Nanobody design against restriction alleviation protein Lar

The target was the bacterial restriction alleviation protein Lar: MDITEEIELHDCPICAGAGLIEEEDHGYYVACLDCGSYTGTVGYKDEDGRKQAAERAAMLWNTGKVINSAPGE

The starting binder was this nanobody, numbered sequentially along its chain: QVQLQESGGGLVQAGGSLRLSCAASGTTLSDNPNGWYRQAPGKEREFVAAISTRGRTKYADSVKGRFTISRDNAKNTVYLQMNSLKPEDTAVYYCAVLEIYHDRGRSERYWGQGTQVTVSS

The predicted pose of the binder on its target:
């Protein structure tokens, strides 16, 4: 079951575009394809911690804790 | 050098279907988030659909149930199947990919040249 289906993402804190939650190698982050902003990766060790990592990545996004490397977008 | 080449646009009557393709080189679509945007004359570019590296999809509300994004990893190509087309879908459609360099604290966005979709009433 895909645990990210229950996770609420606000609009991108930088450009108001759509956020996309991503999973890579035992971690989650959220990124905006529109402006390139992204959160730090929140890692997990096993399936028991996976949902919590995704929720924490969404919290970073929803509270504006993102990295934006492209100032002229 | 990342290159994105859209194809499959054209003129279609309302209620019709089109399938757009975006062939990528210099990047791997299974490793980098990617999707589709569109821009109608005199309007801002708007999000249409995205597909994650793990294959999870997201759609703008205006296209849900009508458009389907998919990816063929062997061909390094992302598709947009557009059904039940409306005149309001008329726009230039752009393929986009985002490469994130976590170790450098930056990201790069890449866009194709666009393909015109025109839906007549």
């Amino acid at each position: 079951m895909d645990i990210t289906e229950e996770i609420e993402l606000h609009d991108c804190p930088i450009c108001a575009g759509a956020g996309l939650i991503e999973e890579e190698d035992h971690g989650y982050y959220v990124a905006c394809l529109d402006c390139g902003s992204y959160t730090g990766t929140v890692g997990y060790k096993d399936e028991d911690g996976r949902k919590q990592a995704a929720e924490r990545a969404a919290m970073l996004w929803n509270t504006g804790k993102v990295i934006n490397s492209a100032p002229g977008e | 050098q990342v290159q994105l080449q859209e194809s499959g646009g054209g003129l279609v009557q309302a209620g019709g279907s089109l399938r757009l393709s975006c062939a990528a080189s210099g990047t791997t679509l299974s490793d980098n988030p990617n999707g589709w945007y569109r821009q109608a004359p005199g309007k801002e570019r708007e999000f249409v659909a995205a597909i994650s590296t793990r294959g999870r999809t997201k759609y703008a509300d205006s296209v849900k149930g009508r458009f389907t994004i998919s990816r063929d990893n062997a061909k390094n190509t992302v598709y947009l199947q557009m059904n039940s087309l409306k005149p309001e879908d008329t726009a230039v459609y752009y393929c986009a990919v985002l490469e994130i360099y976590h170790d450098r604290g930056r990201s790069e966005r890449y866009w194709g040249q666009g393909t015109q979709v025109t839906v007549s009433s």

All structures and binding effects described here were computed, not measured.

When the starting binder was edited by Arg109Phe, it was predicted to bind more strongly. In CDR3, Arg109 had lain against target Asp34, Cys35 and Gly36, hydrogen bonding to the Asp34 backbone. Phenylalanine lost that bond but also reached target Leu33. Binder Phe47 and Ala50 met Leu33 as Leu98 left it, and binder Tyr37 shifted its backbone bond from Asp34 to Leu33. A nonpolar ring probably suited this hydrophobic cluster. The mutant became the reference.

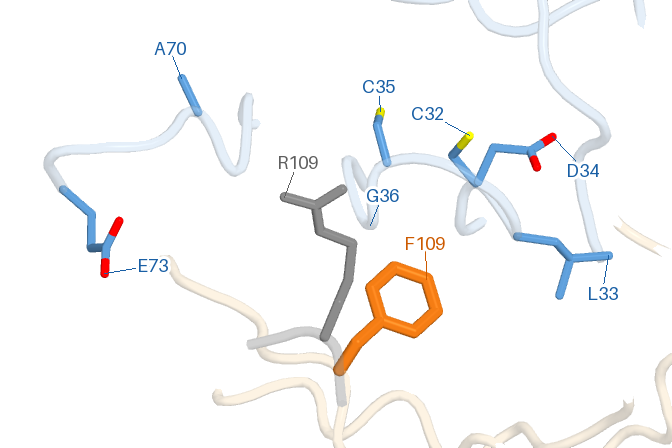
Arg109Phe beside target Leu33, Asp34, Cys35 and Gly36, with the old side chain gray, the new one orange and target residues blue. The close-ups each come from a single predicted structure, whose polar contacts are dashed; the description keeps to bonds found in a majority of the models.

The computed effect of Tyr101His was neutral for binding. Either ring at this CDR3 position only grazed target Tyr38, so there was probably little to gain or lose. Tyr101 stayed.

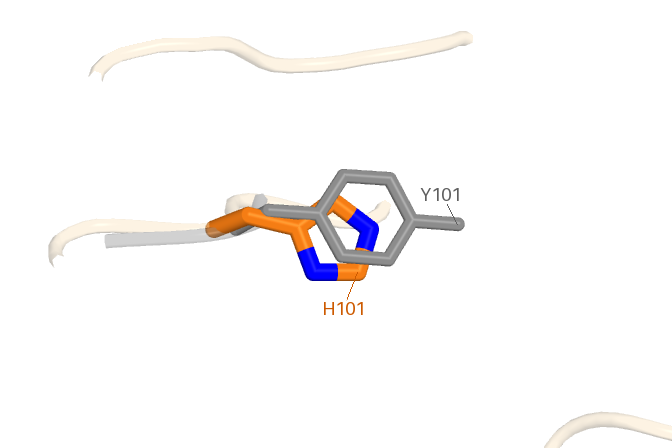
Tyr101His, with no target residue near enough to be drawn.

With Thr53Ser, the binder was expected to bind more tightly. In CDR2, serine preserved threonine's backbone and side-chain hydrogen bonds to target Glu22 and its bond to the Glu23 backbone, giving up only the packing against Glu22. The contacts did not explain the gain, though a hydroxyl may fit more easily without the neighboring methyl group. Ser53 joined the reference.

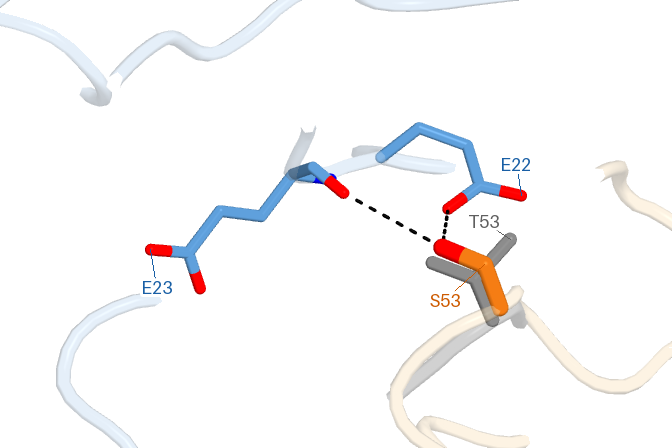
Thr53Ser beside target Glu22 and Glu23.

For Ser107Asp, the model expected binding to fall sharply. Ser107, in CDR3, had rested against target Tyr38 and hydrogen bonded to Ser69 and the Gly36 backbone. The mutant could not be placed reliably, so its contacts were unknown. Aspartate cannot donate a side-chain hydrogen bond to a backbone carbonyl, and its charge may have been unwelcome on this acidic target. Ser107 was retained.

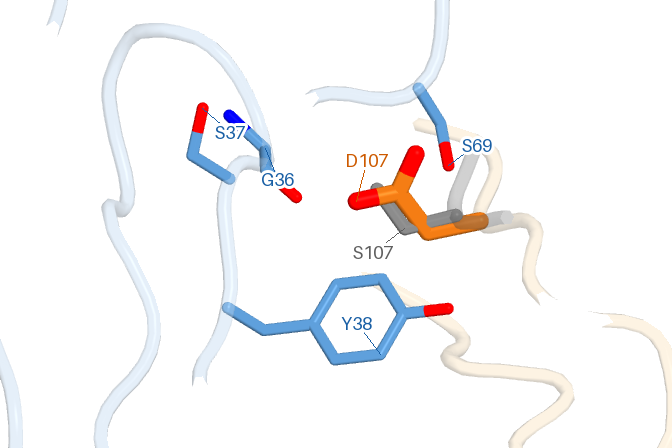
Ser107Asp near target Gly36, Tyr38 and Ser69.

Given Pro33Ile/Arg54Gln/Arg56Lys, predicted binding rose. In CDR1, Ile33 kept proline's contact with target Leu20 but not Glu22. In CDR2, Gln54 hydrogen bonded to the backbone of target Glu23, where arginine had simply packed. Lys56 preserved the salt bridge to target Asp2 and the hydrogen bond to Thr4, adding a salt bridge to Glu5 and contact with Leu20. Lysine looked well suited to this acidic patch, but the credit could not be divided. All three replacements entered the reference.

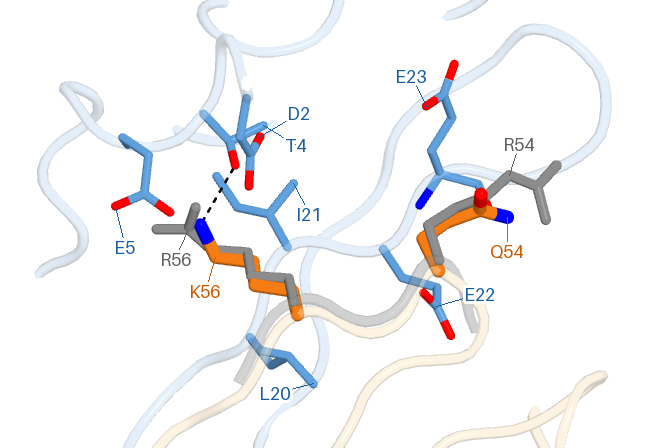
Arg54Gln and Arg56Lys with target Asp2, Thr4, Glu5, Leu20 and Glu23.

Edited by Ser107Gln, the binder was predicted to bind about as strongly as the reference. Glutamine lost serine's bond to the target Gly36 backbone but packed against Gly36, Tyr38 and Asn68, hydrogen bonding to Asn68 and the Ser69 backbone. Binder Gly105 also gained a backbone bond to Tyr38. Unlike aspartate, this neutral hydrogen bond donor apparently made up for what it displaced. The reference kept serine.

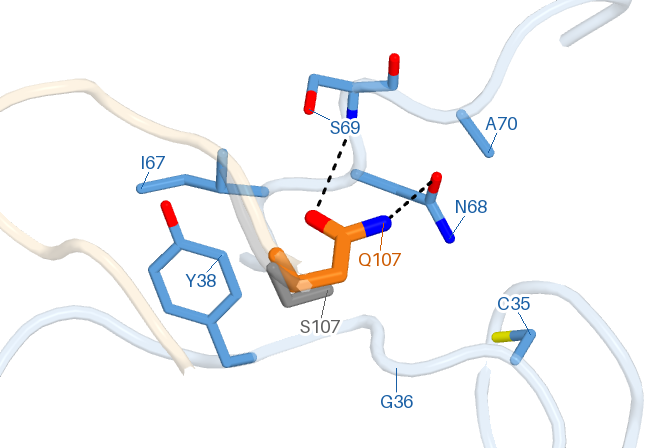
Ser107Gln among target Gly36, Tyr38, Asn68 and Ser69.

The modelled effect of Ser53Arg/Lys58His/Ser107Leu was strongly unfavorable for binding. Arg53 replaced the hydroxyl's bond to target Glu22 with salt bridges to Glu22 and Glu24. In CDR2, Lys58 had bonded to the target Gly19 backbone and touched Leu33, whereas histidine merely brushed Leu20. Leu107 touched only target Gly36, losing serine's hydrogen bonds and its contact with Tyr38. Binder Tyr37, Leu98 and His102 also lost packing, although Phe109 picked some up. The new salt bridges apparently could not offset these losses, but no single replacement could be blamed. None was kept.

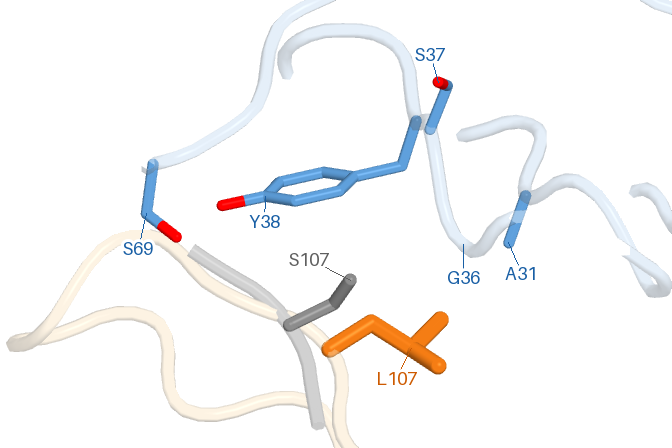
Ser107Leu beside target Gly36, Tyr38 and Ser69.

With Ser52Ile/Ser53Arg, the binder was expected to bind far less tightly. In CDR2, Ile52 touched target Glu22 as well as serine's partner, Leu20. Arg53 lay against Glu22 and Glu24 without salt bridges, and both the backbone and side-chain bonds from Ser53 to Glu22 disappeared. Two bulkier neighbors may have crowded this target strand. Both serines stayed.

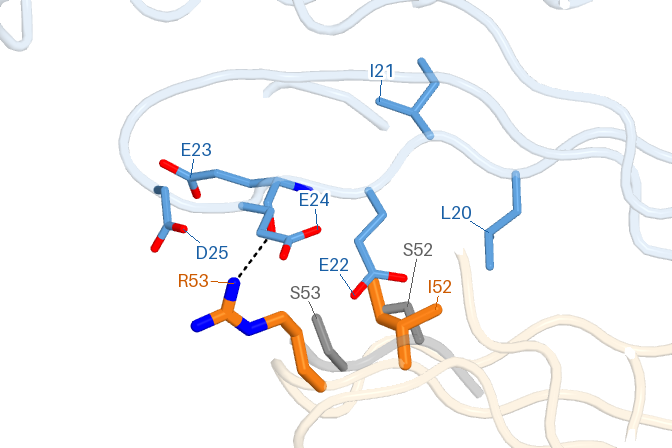
Ser52Ile and Ser53Arg along the target stretch from Leu20 to Asp25.

For Phe109Tyr, the model expected binding to fall steeply. Tyrosine kept the packing on target Asp34, Cys35 and Gly36 and added hydrogen bonds to the backbone of Cys32 and Leu33, while binder Gly105 bonded to target Tyr38. These contacts did not account for the loss. Burying a polar group here may have cost more than its bonds returned, which would also fit phenylalanine's advantage over arginine. Phe109 remained.

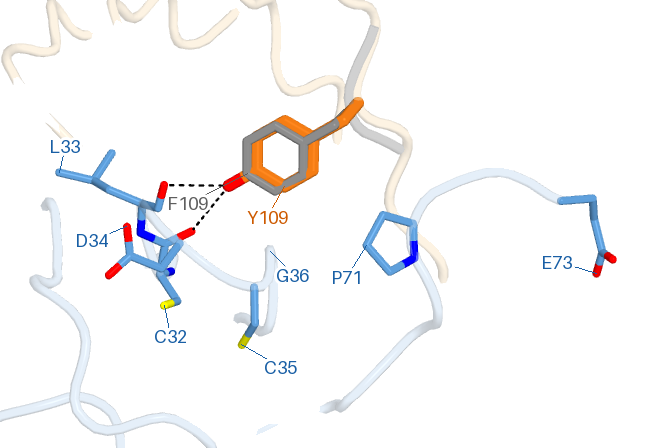
Phe109Tyr beside the target stretch from Cys32 to Gly36.

Predicted binding, given Ser53Ala, dropped. Alanine kept the backbone hydrogen bond to target Glu22 but had no hydroxyl for the side-chain bond, and binder Ser52 lost contact with target Leu20. Together with the threonine result, this suggested that serine's value lay in offering a hydroxyl with little bulk. The reference was unchanged.

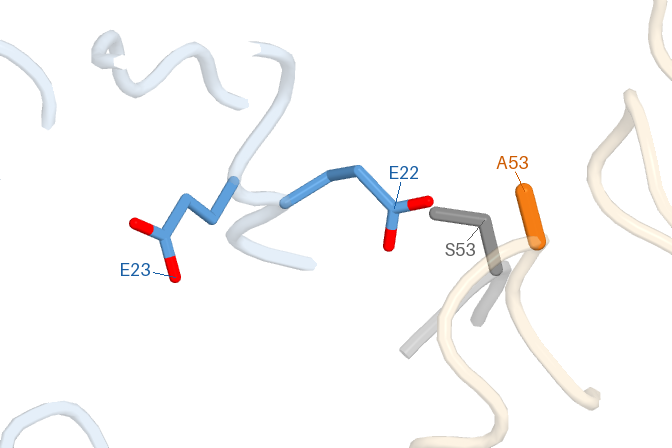
Ser53Ala next to target Glu22 and Glu23.

When edited by Asn32Asp, the binder was predicted to bind about as strongly. This CDR1 position hardly reached target Glu22 with either residue, so the added negative charge was probably too peripheral to matter. Asn32 stayed.

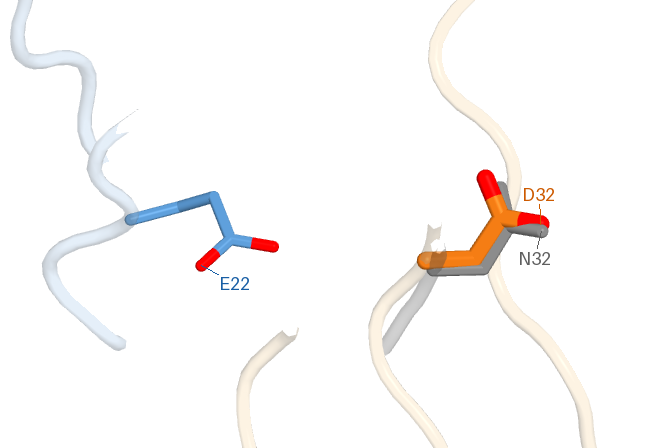
Asn32Asp near target Glu22.

The computed effect of Ile33Arg/Leu98Trp was highly unfavorable for binding. Ile33 had packed against target Leu20, and Leu98, in CDR3, against Gly36. No dependable arrangement of the complex emerged for the mutant. A charge beside Leu20, a large ring beside Gly36, or both may have spoiled the fit. Neither replacement was adopted.

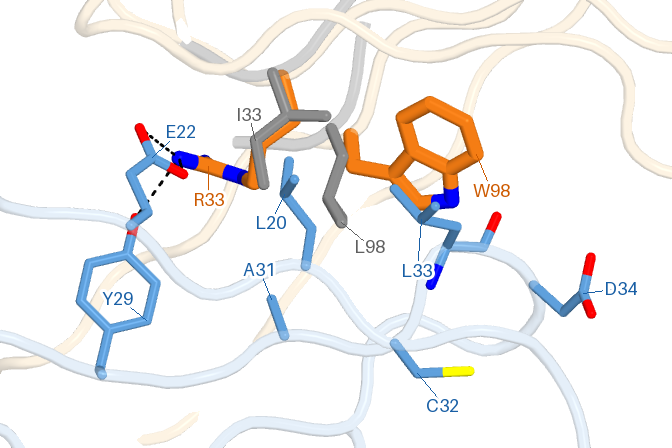
Ile33Arg and Leu98Trp with target Leu20, Glu22, Tyr29, Ala31 and Leu33.

With Gln54Arg/Ile100Val, the binder was expected to bind more tightly. The restored Arg54 packed against target Glu23 and formed a salt bridge with it, while binder Ser53 took up the bond to the Glu23 backbone. In CDR3, the smaller Val100 kept isoleucine's contacts with target Tyr29 and Tyr38, and binder Gly105 gained a backbone bond to Tyr38. Either the charge pairing or an easier fit against the tyrosines could have helped. The pair became part of the reference.

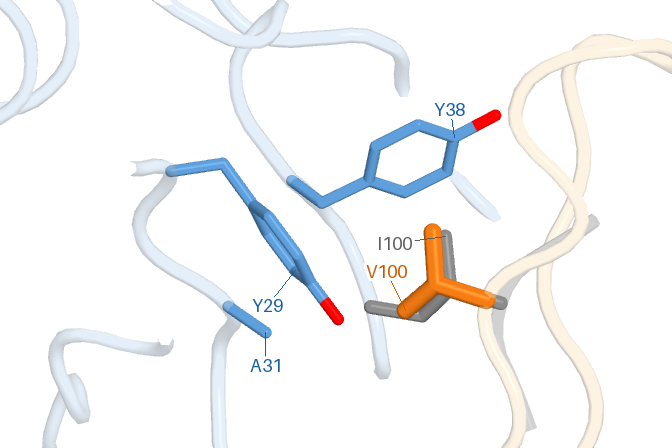
Ile100Val beside target Tyr29, Ala31 and Tyr38.

For Ser52Thr/His102Ser/Arg106Lys, the model expected binding to fall a long way. Thr52 still touched target Leu20, and in CDR3 Lys106 kept the backbone bond to Tyr38. Ser102 hydrogen bonded to target Thr41 but gave up histidine's packing against Tyr29 and Tyr38. Binder Lys56 also lost its Glu5 salt bridge and Leu20 contact, despite new packing elsewhere. Removing the ring was a plausible cause, though it was not tested alone. The mutant was set aside.

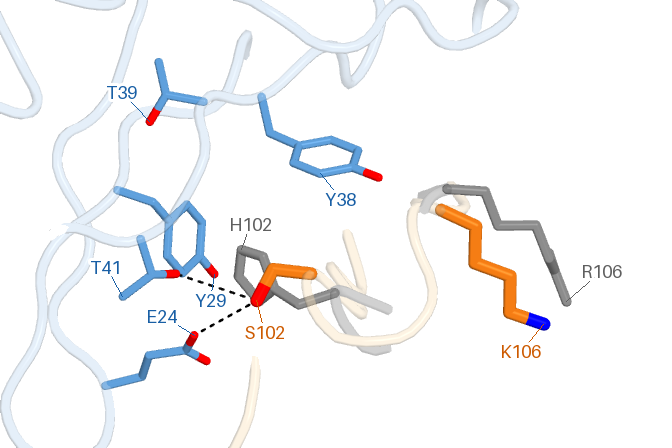
His102Ser and Arg106Lys near target Tyr29, Tyr38 and Thr41.

Given Ser52Asn/Glu108Ser, modelled binding rose. Asn52 kept the contact with target Leu20 and added a hydrogen bond to the Ile21 backbone, although binder Lys56 lost its bond to Thr4. Position 108, in CDR3, made no lasting target contact with either residue. The amide may have anchored CDR2 to the strand, and removing a glutamate may have eased long-range repulsion from the acidic target. Both replacements were carried forward.

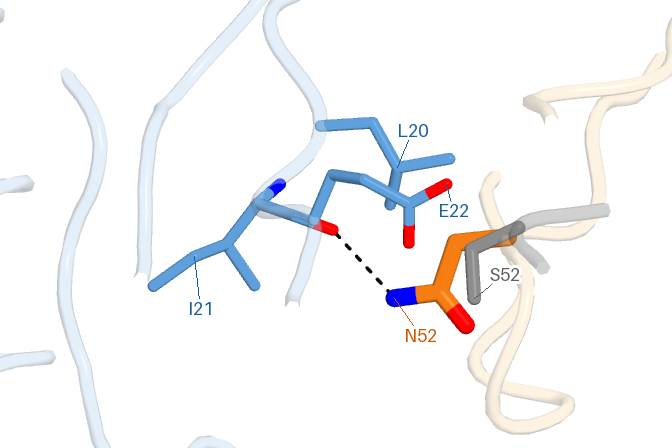
Ser52Asn beside target Leu20, Ile21 and Glu22.

Edited by Arg54Lys, the binder was predicted to bind at about the same strength. Lysine still packed against target Glu23 but lacked arginine's salt bridge, suggesting that this particular bridge contributed little. Arg54 stayed.

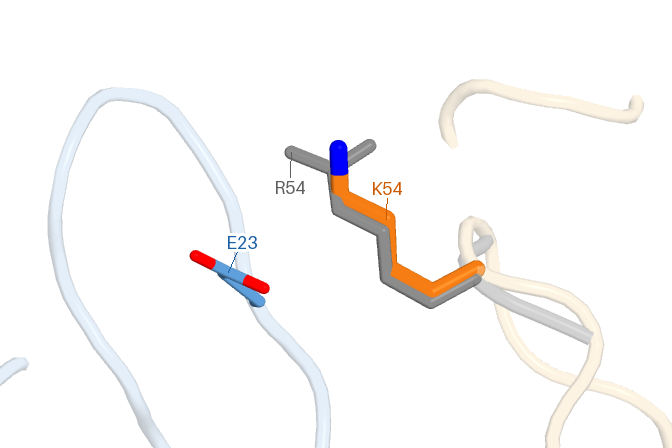
Arg54Lys next to target Glu23.

The best design overall was the reference established by Ser52Asn/Glu108Ser. It differed from the start by Pro33Ile/Ser52Asn/Thr53Ser/Arg56Lys/Ile100Val/Glu108Ser/Arg109Phe and was predicted to bind far more strongly, with a confidently modelled interface.

Its sequence was: QVQLQESGGGLVQAGGSLRLSCAASGTTLSDNINGWYRQAPGKEREFVAAINSRGKTKYADSVKGRFTISRDNAKNTVYLQMNSLKPEDTAVYYCAVLEVYHDRGRSSFYWGQGTQVTVSS

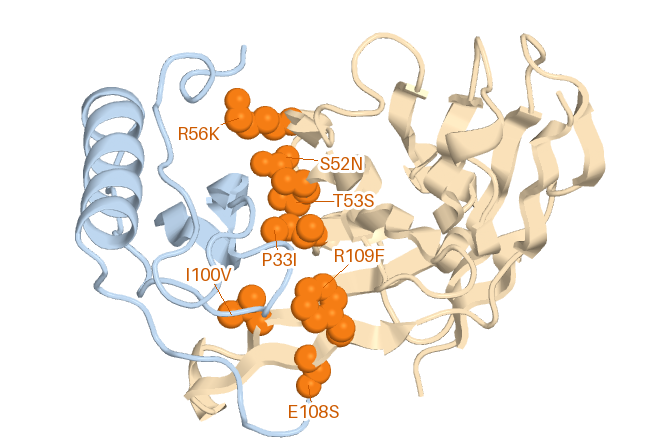
The final complex, with the target pale blue, the binder pale orange and side chains that differ from the start as orange spheres.

Overall, the predictions favored a nonpolar ring at binder position 109 against the target's Leu33 to Gly36 loop, with framework Tyr37 and Phe47 also meeting Leu33. Along the target strand from Leu20 to Glu23, they favored a small hydroxyl at binder position 53, and the best design placed Ile33 and Asn52 against Leu20. Its Lys56 paired with target Asp2 and Glu5, and its Lys58 held the Gly19 backbone, while position 54 accepted arginine or lysine. Around target Tyr29 and Tyr38, it used a compact hydrophobic residue at 100 and a ring at 102, and position 107 suited a neutral hydrogen bond donor such as serine or glutamine.

The clearest replacements to avoid, by these predictions, were tyrosine at binder position 109, aspartate at 107 and, less severely, alanine at 53. Arginine at 33 or 53, branched side chains at 52, histidine at 58, tryptophan at 98, serine at 102, lysine at 106 and leucine at 107 appeared only in poorly performing combinations, so their individual costs remained uncertain. Extra hydrogen bonds or salt bridges did not by themselves ensure stronger predicted binding.